Mutations in a nanobody directed at a macadamia DOUBLE-STRAND BREAK FORMATION protein

Target, protein DOUBLE-STRAND BREAK FORMATION isoform X1 of Macadamia integrifolia (possibly a single domain): MCQVSGTVAERTSLFRSQVENRRLNEGTLQILESVLTSKDVKSLLEIRSCLSEFVRSELAYILQEIAEKTVEQKLSVLEFFVRTFALVGHVESCLMLRYEALILRQHKSTTHLWLHVSYEEWLAFAERSLNNGFYSIAVKIVVGVVDMQKLELNPSMTVDRAIQRTKTCAADPL

Starting nanobody, 114 residues: QVQLVESGGGLVQAEGSLRLSCLVSGDISNIPGMGWYRQAPGKQREFVARIMKNGKLRYADSVRGRFTISKDNSKKTLYLQMGSLQPEDTAVYYCRLLAKKVYWGQGTQVTVSS

Backbone model:
């Protein structure tokens, strides 16, 4: 595991323990922040690398564990790990998980209209991906946005249609 | 429905050893992950060890080097060999199985006296 000493080692072990116990909450993120702001700067690169490997390994198992959970629970877990990868500086994983969260939201938006991902959200994420050198993700997003425009669907019109469908379903004869 | 039955707990002196067993009611060769958790009185349940389908192992830092997890597919049994036991290892130990959903056993008491 990571070679660290003193208080940094104790807090690193505590962070790992919290994730292993599935306590994926703000307190756990605060422990991680305290590890990464410690005065032991000699080990920070090693700490970031070791924690990135740990988090990637745990994420694979956690995604299997939550397969039957609600979309809200899945998004909460994804958001925890997005923030974790951002803190440890693993930008590729951070962006890939943000992309997966957007895909999950869009997939579930047919039944959960509030999860809809707007054109503006997609394009903002594509720009962030380009700025970080992740062109493959950005290309996938641009192609998806262009396909939506070829269907001549306005995001506002799509939302208006979803609202009308909701009103129609609520008025269905019993 | 998958059932898990833990056994092998008991009273042991500090520095002693115990081997816990978890018998599973079905085939375990294709189960994505199996492991052990424990809960001491007044504390939250905590991770102890995990073995994955591909043989990868993970241990809590507090037990690394003292505990060994293994499984026997033919006996449908998960094991935890516990060595160098200390009073802080006193807890109810639970078998946990990750399949399409998470399954827990009823627990087995381990008590380590000083």
């Amino acid at each position: 595991m990571c070679q660290v000493s003193g208080t940094v080692a104790e807090r690193t072990s505590l962070f790992r323990s919290q994730v292993e116990n599935r306590r994926l909450n703000e307190g756990t993120l605060q422990i991680l922040e305290s590890v990464l702001t410690s005065k032991d700067v000699k080990s920070l690169l090693e700490i970031r690398s070791c924690l990135s490997e740990f988090v990637r390994s745990e994420l694979a198992y956690i995604l299997q564990e939550i397969a039957e959970k609600t979309v809200e629970q899945k998004l909460s877990v994804l958001e925890f790990f997005v923030r974790t990868f951002a803190l440890v500086g693993h930008v590729e994983s951070c962006l890939m998980l943000r992309y997966e969260a957007l895909i999950l939201r869009q997939h579930k938006s047919t039944t959960h209209l509030w999860l809809h991902v707007s054109y503006e959200e997609w394009l903002a994420f594509a720009e962030r991906s380009l700025n970080n050198g992740f062109y493959s993700i950005a290309v996938k997003i641009v192609v998806g946005v262009v396909d939506m425009q070829k269907l001549e669907l306005n995001p506002s019109m799509t939302v208006d249609r979803a609202i009308q469908r909701t009103k129609t379903c609520a008025a269905d004869p019993l | 429905q998958v059932q898990l039955v833990e056994s092998g707990g008991g009273l042991v002196q500090a520095e002693g050893s115990l081997r816990l067993s978890c018998l599973v009611s079905g085939d375990i060769s294709n189960i994505p992950g199996m492991g052990w958790y424990r809960q001491a009185p007044g504390k939250q349940r905590e991770f102890v060890a995990r073995i994955m389908k591909n043989g990868k192992l993970r241990y809590a830092d507090s037990v690394r080097g003292r505990f060994t997890i293994s499984k026997d597919n033919s006996k449908k049994t998960l094991y935890l060999q516990m060595g160098s036991l200390q009073p802080e290892d006193t807890a109810v130990y639970y078998c946990r199985l990750l399949a399409k959903k998470v399954y827990w056993g009823q627990g087995t008491q381990v008590t380590v006296s000083s």

The modelled site comprised two mainly helical stretches of the target. One contributed S13, R16, E20 and N21, followed by loop residues R22 and R23. The other presented F54, S57, E58, Y61, Q64 and E65, followed by loop residue E68. Numbering is sequential along each chain and follows no antibody scheme. All structures and effects reported here were computational predictions, which real binding may not follow.

In the starting design, the first lead, the nanobody framework met the former stretch through Y37, Q44, R45, F47 and D61. The latter, acidic and partly aromatic, was met by R50, M52 and R58 of CDR2 and by R96 and L98 of CDR3.

1. The first design combined P to T at position 32 with L to M at position 98, and ranked far lower than the start. Binder L98 had rested against target Q64 and E65, whereas P32 of CDR1 only grazed Q64. The variant could not be placed reliably, leaving its contacts unknown. Flexible methionine may have fitted less well than branched leucine, but neither mutation was isolated.

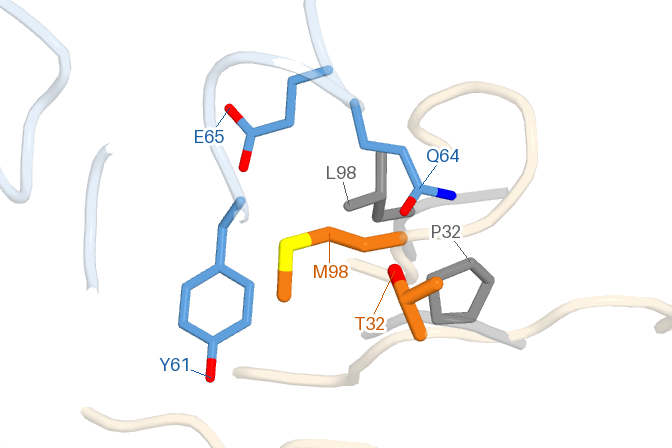
P to T at position 32 and L to M at position 98 near target Y61, Q64 and E65, with old side chains gray, new ones orange and target residues blue. Throughout, dashed lines are the polar contacts of just the one model drawn; the text counts only contacts that most of the models share.

2. Mutating P to L at position 32 and R to G at position 50 was predicted to impair binding severely. Binder R50 had formed a salt bridge with target E58 and lain against Y61, despite the nearby positive charge of target R22. Glycine could supply neither interaction, a plausible reason why no dependable pose emerged.

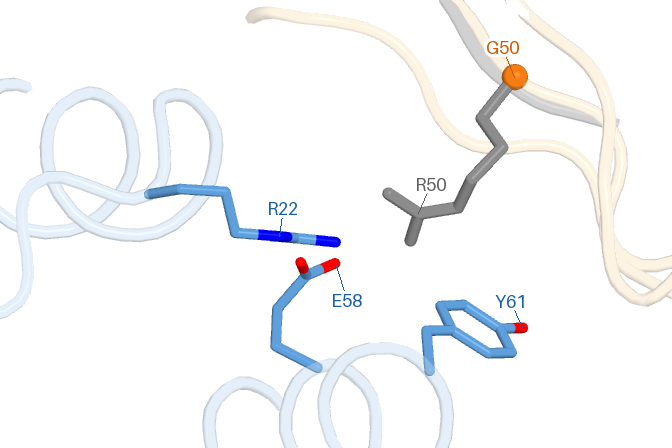
R to G at position 50, overlaid on the earlier pose, with target R22, E58 and Y61.

3. With Y to F at position 59 and R to A at position 96, predicted affinity decreased sharply. Binder Y59 had only brushed target E20, while R96 had paired with target E65. Losing that salt bridge seemed the likelier cause, although the variant's placement was uncertain and the mutations were not separated.

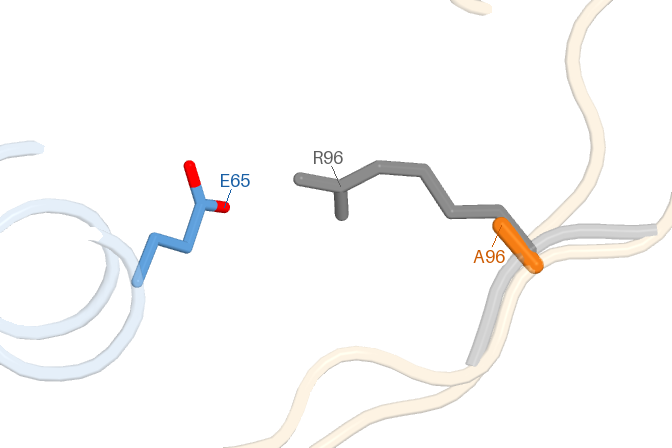
R to A at position 96, overlaid on the earlier pose, with target E65.

4. A design carrying K to F at position 56 and R to F at position 58 ranked far lower. Binder K56 had no stable contact, but R58 had packed against target F54, hydrogen-bonded to S57 and formed a salt bridge with E58. No reliable complex was obtained. Phenylalanine might suit an aromatic neighbour, yet it could replace neither polar interaction.

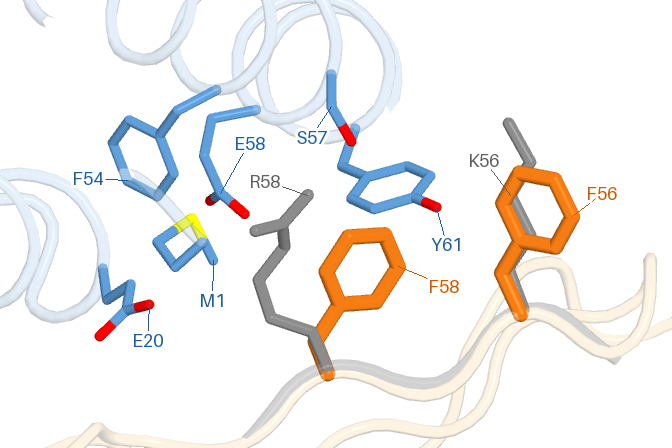
K to F at position 56 and R to F at position 58, overlaid on the earlier pose, with target residues including F54, S57 and E58.

5. R to K at position 50 and L to I at position 98 together caused a large decrease in predicted affinity. Although charge and hydrophobicity were conserved, the binding mode became uncertain. Lysine may have failed to engage target E58 and Y61 as arginine's flat guanidinium group could, or isoleucine's earlier branch may have fitted poorly against Q64 and E65.

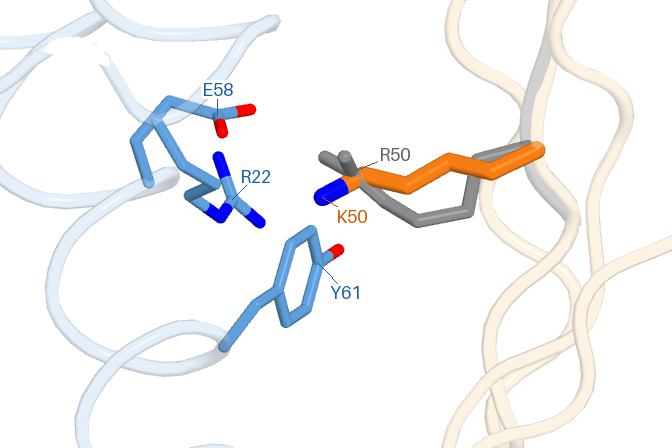
R to K at position 50, overlaid on the earlier pose, with target R22, E58 and Y61.

6. Changing K to G at position 100 and V to I at position 102, both in CDR3, was predicted to improve binding, and this design became the current lead. Position 100 only skimmed target E68 before and after, and position 102 had no lasting contact. Target R23 lost its packing with binder Q44 and its backbone hydrogen bond with binder R45. The contacts therefore did not explain the gain.

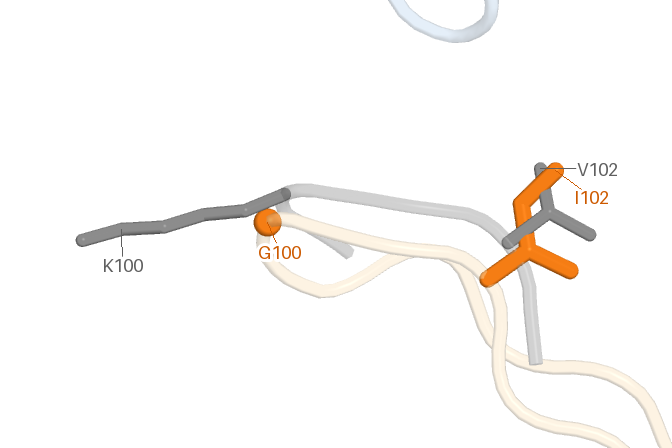
K to G at position 100 and V to I at position 102, with no target residue near enough to draw.

7. P to D at position 32 with L to D at position 98 ranked far lower than the current lead. In that lead, binder L98 lay across target Y61, Q64 and E65, and P32 lightly touched the first two. The variant had no trustworthy pose. The aspartates probably exchanged useful nonpolar surface for negative charge beside an already acidic helix.

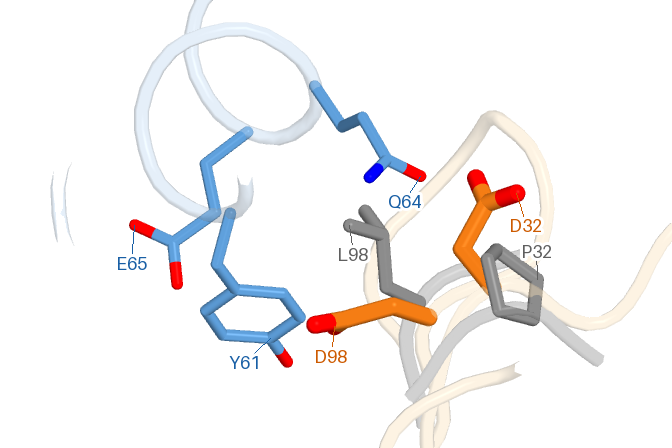
P to D at position 32 and L to D at position 98, overlaid on the earlier pose, with target Y61, Q64 and E65.

8. Predicted affinity decreased greatly with R to K at position 50 and M to I at position 52. Both original residues had leaned on target Y61, and their replacements could not be located with confidence. This second result with lysine suggested that charge alone was insufficient opposite target E58, though another mutation accompanied it each time.

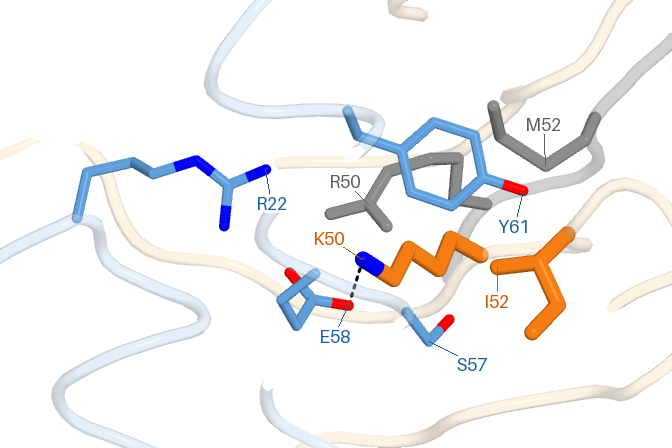
R to K at position 50 and M to I at position 52, with target R22, S57, E58 and Y61.

9. Pairing L to I at position 98 with G to N at position 100 was predicted to impair binding strongly. New contacts could not be assigned. Since G100 had scarcely reached target E68, disturbed packing of position 98 against Y61, Q64 and E65 was a reasonable inference, although the loop may also have needed glycine's flexibility.

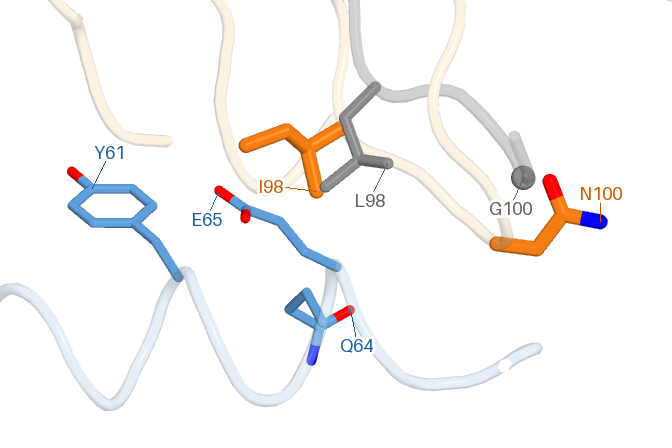
L to I at position 98 and G to N at position 100, with target Y61, Q64 and E65.

10. The single mutation K to S at position 56 ranked higher and joined G100 and I102 in the current lead. Neither side chain contacted the target consistently, so the benefit belonged to this CDR2 mutation but had no evident explanation at the interface.

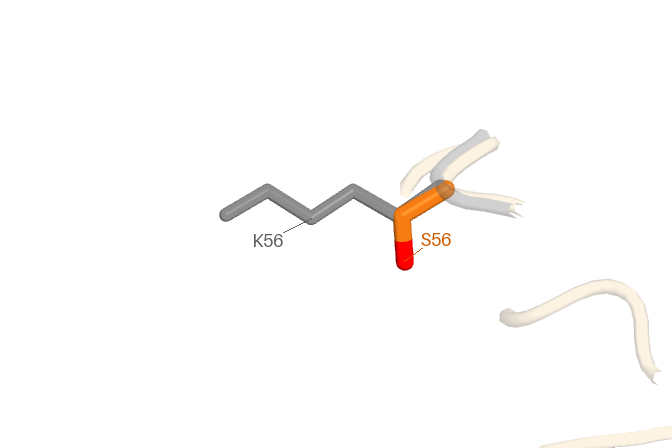
K to S at position 56, with no target residue near enough to draw.

11. Predicted affinity increased with P to V at position 32 and K to N at position 53, and both were carried forward. Valine packed against target Y61 and Q64, which proline had only grazed, while position 53 remained without a steady partner. A small hydrophobic side chain would suit the tyrosine ring, but the gain could not be credited to either mutation alone.

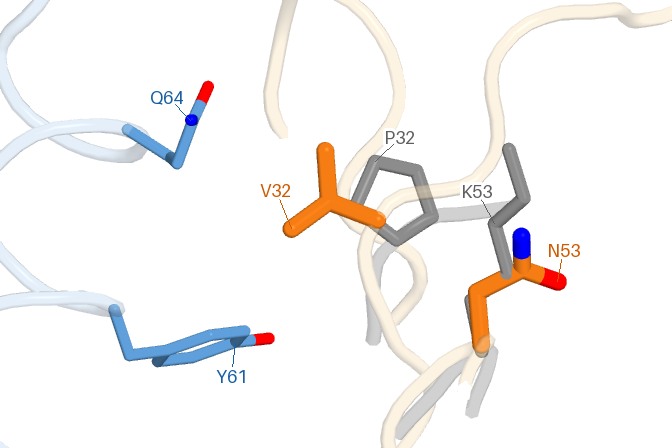
P to V at position 32 and K to N at position 53, with target Y61 and Q64.

12. Introducing A to R at position 99 and G to K at position 100 gave a design that ranked far lower. Binder A99 had lacked a stable contact, and G100 had been at the fringe of target E68. Although positive charges might seem suited to that glutamate, no credible pose resulted. The contacts offered no explanation, but the larger side chains may have distorted CDR3.

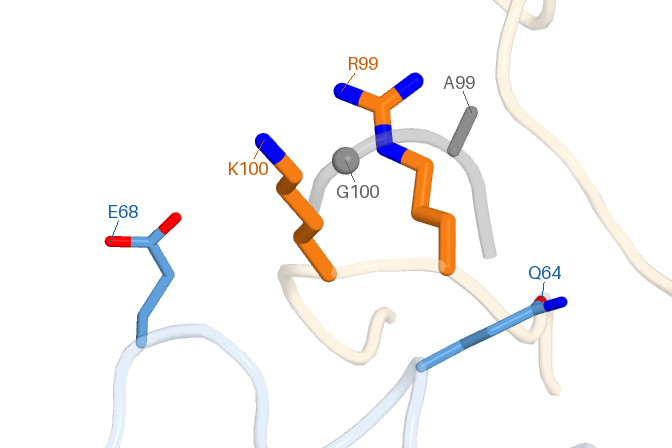
A to R at position 99 and G to K at position 100, with target Q64 and E68.

13. On its own, R to G at position 50 was predicted to impair binding severely. The nanobody was no longer reliably positioned, which isolated the importance of R50 suggested by design 2. Its salt bridge to target E58 and packing against Y61 presumably outweighed any repulsion from R22.

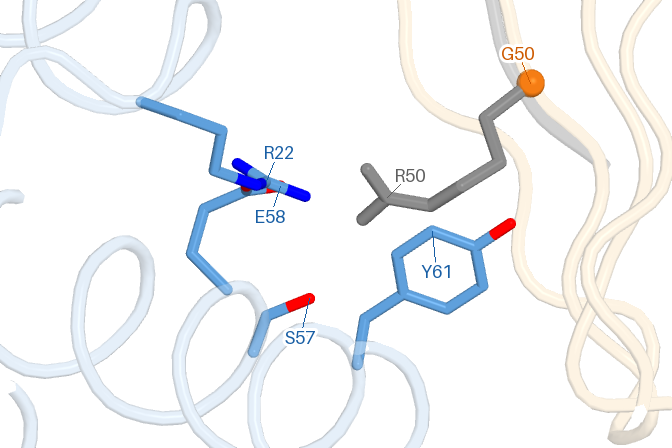
R to G at position 50, overlaid on the earlier pose, with target R22, S57, E58 and Y61.

14. V to A at position 32 combined with M to L at position 52 ranked lower. Alanine kept only marginal contact with target Y61 and Q64, while leucine still lay against Y61. Binder R58 gained packing with target E58, binder R64 met target M1, and R50 was no longer close to target R22. These changes apparently did not offset the altered fit around Y61.

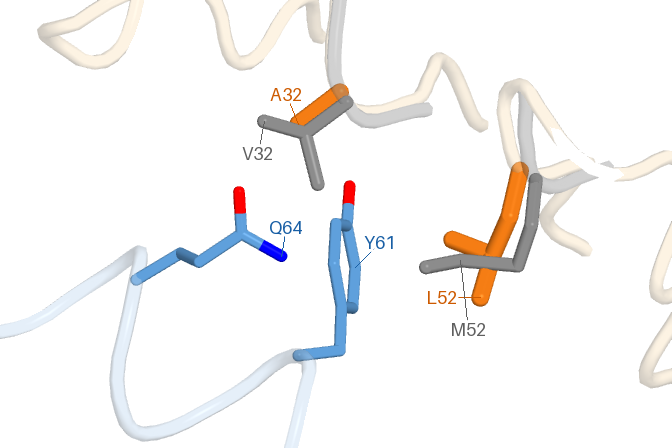
V to A at position 32 and M to L at position 52, with target Y61 and Q64.

15. I to V at position 28 with V to A at position 32 left predicted affinity essentially unchanged, and the current lead was retained. Position 28 had no steady contact in either form, and alanine again loosened the packing at target Y61 and Q64. Binder R96 lost a hydrogen bond to Y61, while R64 gained contact with target M1. This tolerance of alanine pointed to position 52 as the likelier cause in design 14, and cautioned against crediting valine for design 11.

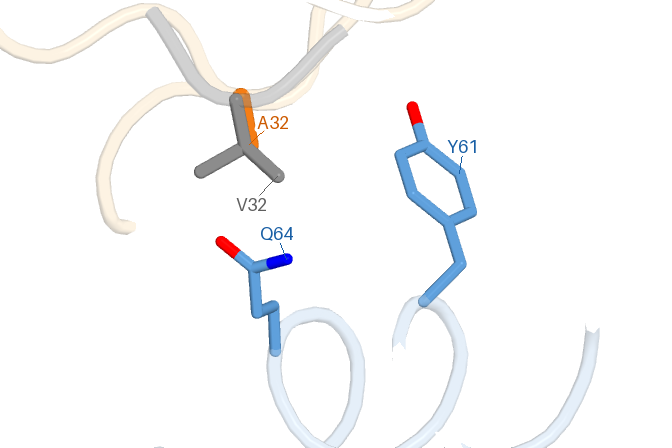
V to A at position 32, with target Y61 and Q64.

16. The design with R to W at position 50 and Y to K at position 59 ranked far lower. Its pose was unresolved. Tryptophan could in principle stack against target Y61, but it was bulkier than arginine and had no charge for E58. Removing binder Y59, despite its faint contact with target E20, may also have contributed.

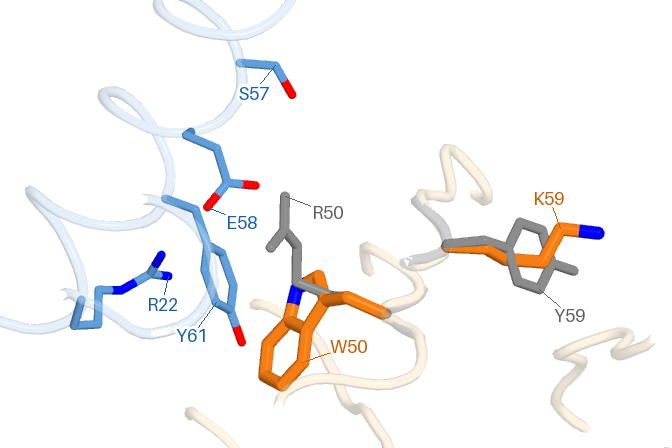
R to W at position 50 and Y to K at position 59, overlaid on the earlier pose, with target R22, S57, E58 and Y61.

17. After R to Y at position 50 and G to S at position 100, predicted affinity decreased steeply. No dependable contacts could be read. Position 100 had only skimmed target E68, so the likelier cause was again the loss of arginine opposite E58 and Y61.

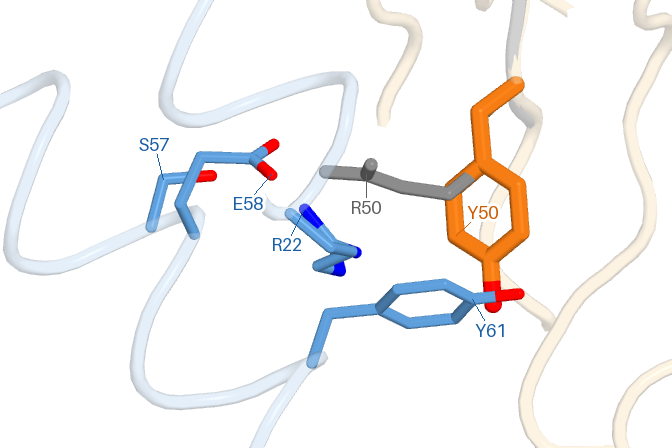
R to Y at position 50, overlaid on the earlier pose, with target R22, S57, E58 and Y61.

Design 11 was the best overall, differing from the start by V32, N53, S56, G100 and I102. It ranked far higher than the starting nanobody, and its interface was predicted with moderate confidence.

Final sequence: QVQLVESGGGLVQAEGSLRLSCLVSGDISNIVGMGWYRQAPGKQREFVARIMNNGSLRYADSVRGRFTISKDNSKKTLYLQMGSLQPEDTAVYYCRLLAGKIYWGQGTQVTVSS

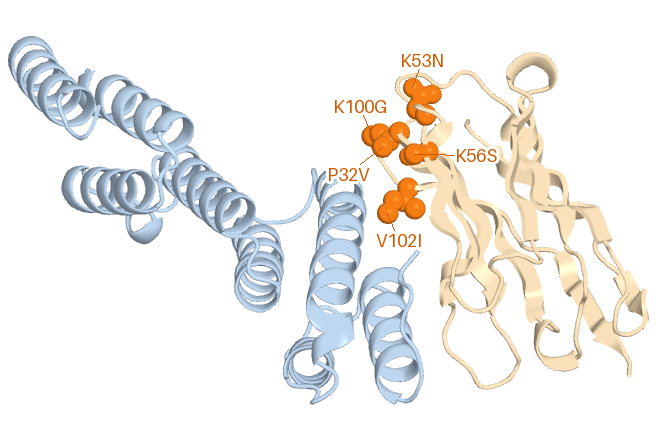
The final complex, with the target pale blue, the binder pale orange and side chains differing from the start as orange spheres.

Taken together, the predictions favored binder arginines facing the target's acidic helix: R50 and R58 at E58, and R96 at E65. The evidence was strongest for R50, the only one mutated alone. Around target Y61 and Q64 they favored nonpolar side chains, namely M52, L98 and a small residue at position 32, where valine or alanine appeared acceptable. Framework Q44, F47 and D61 supplied contacts from target S13 to R23, but were never varied.

Each accepted design also removed a peripheral lysine, at position 100, 56 or 53, suggesting a preference for small neutral residues there that the contacts did not explain. The predictions disfavored designs that replaced the interface arginines, reshaped M52 or L98 even conservatively, placed aspartates beside the acidic helix, or put long basic side chains at both positions 99 and 100.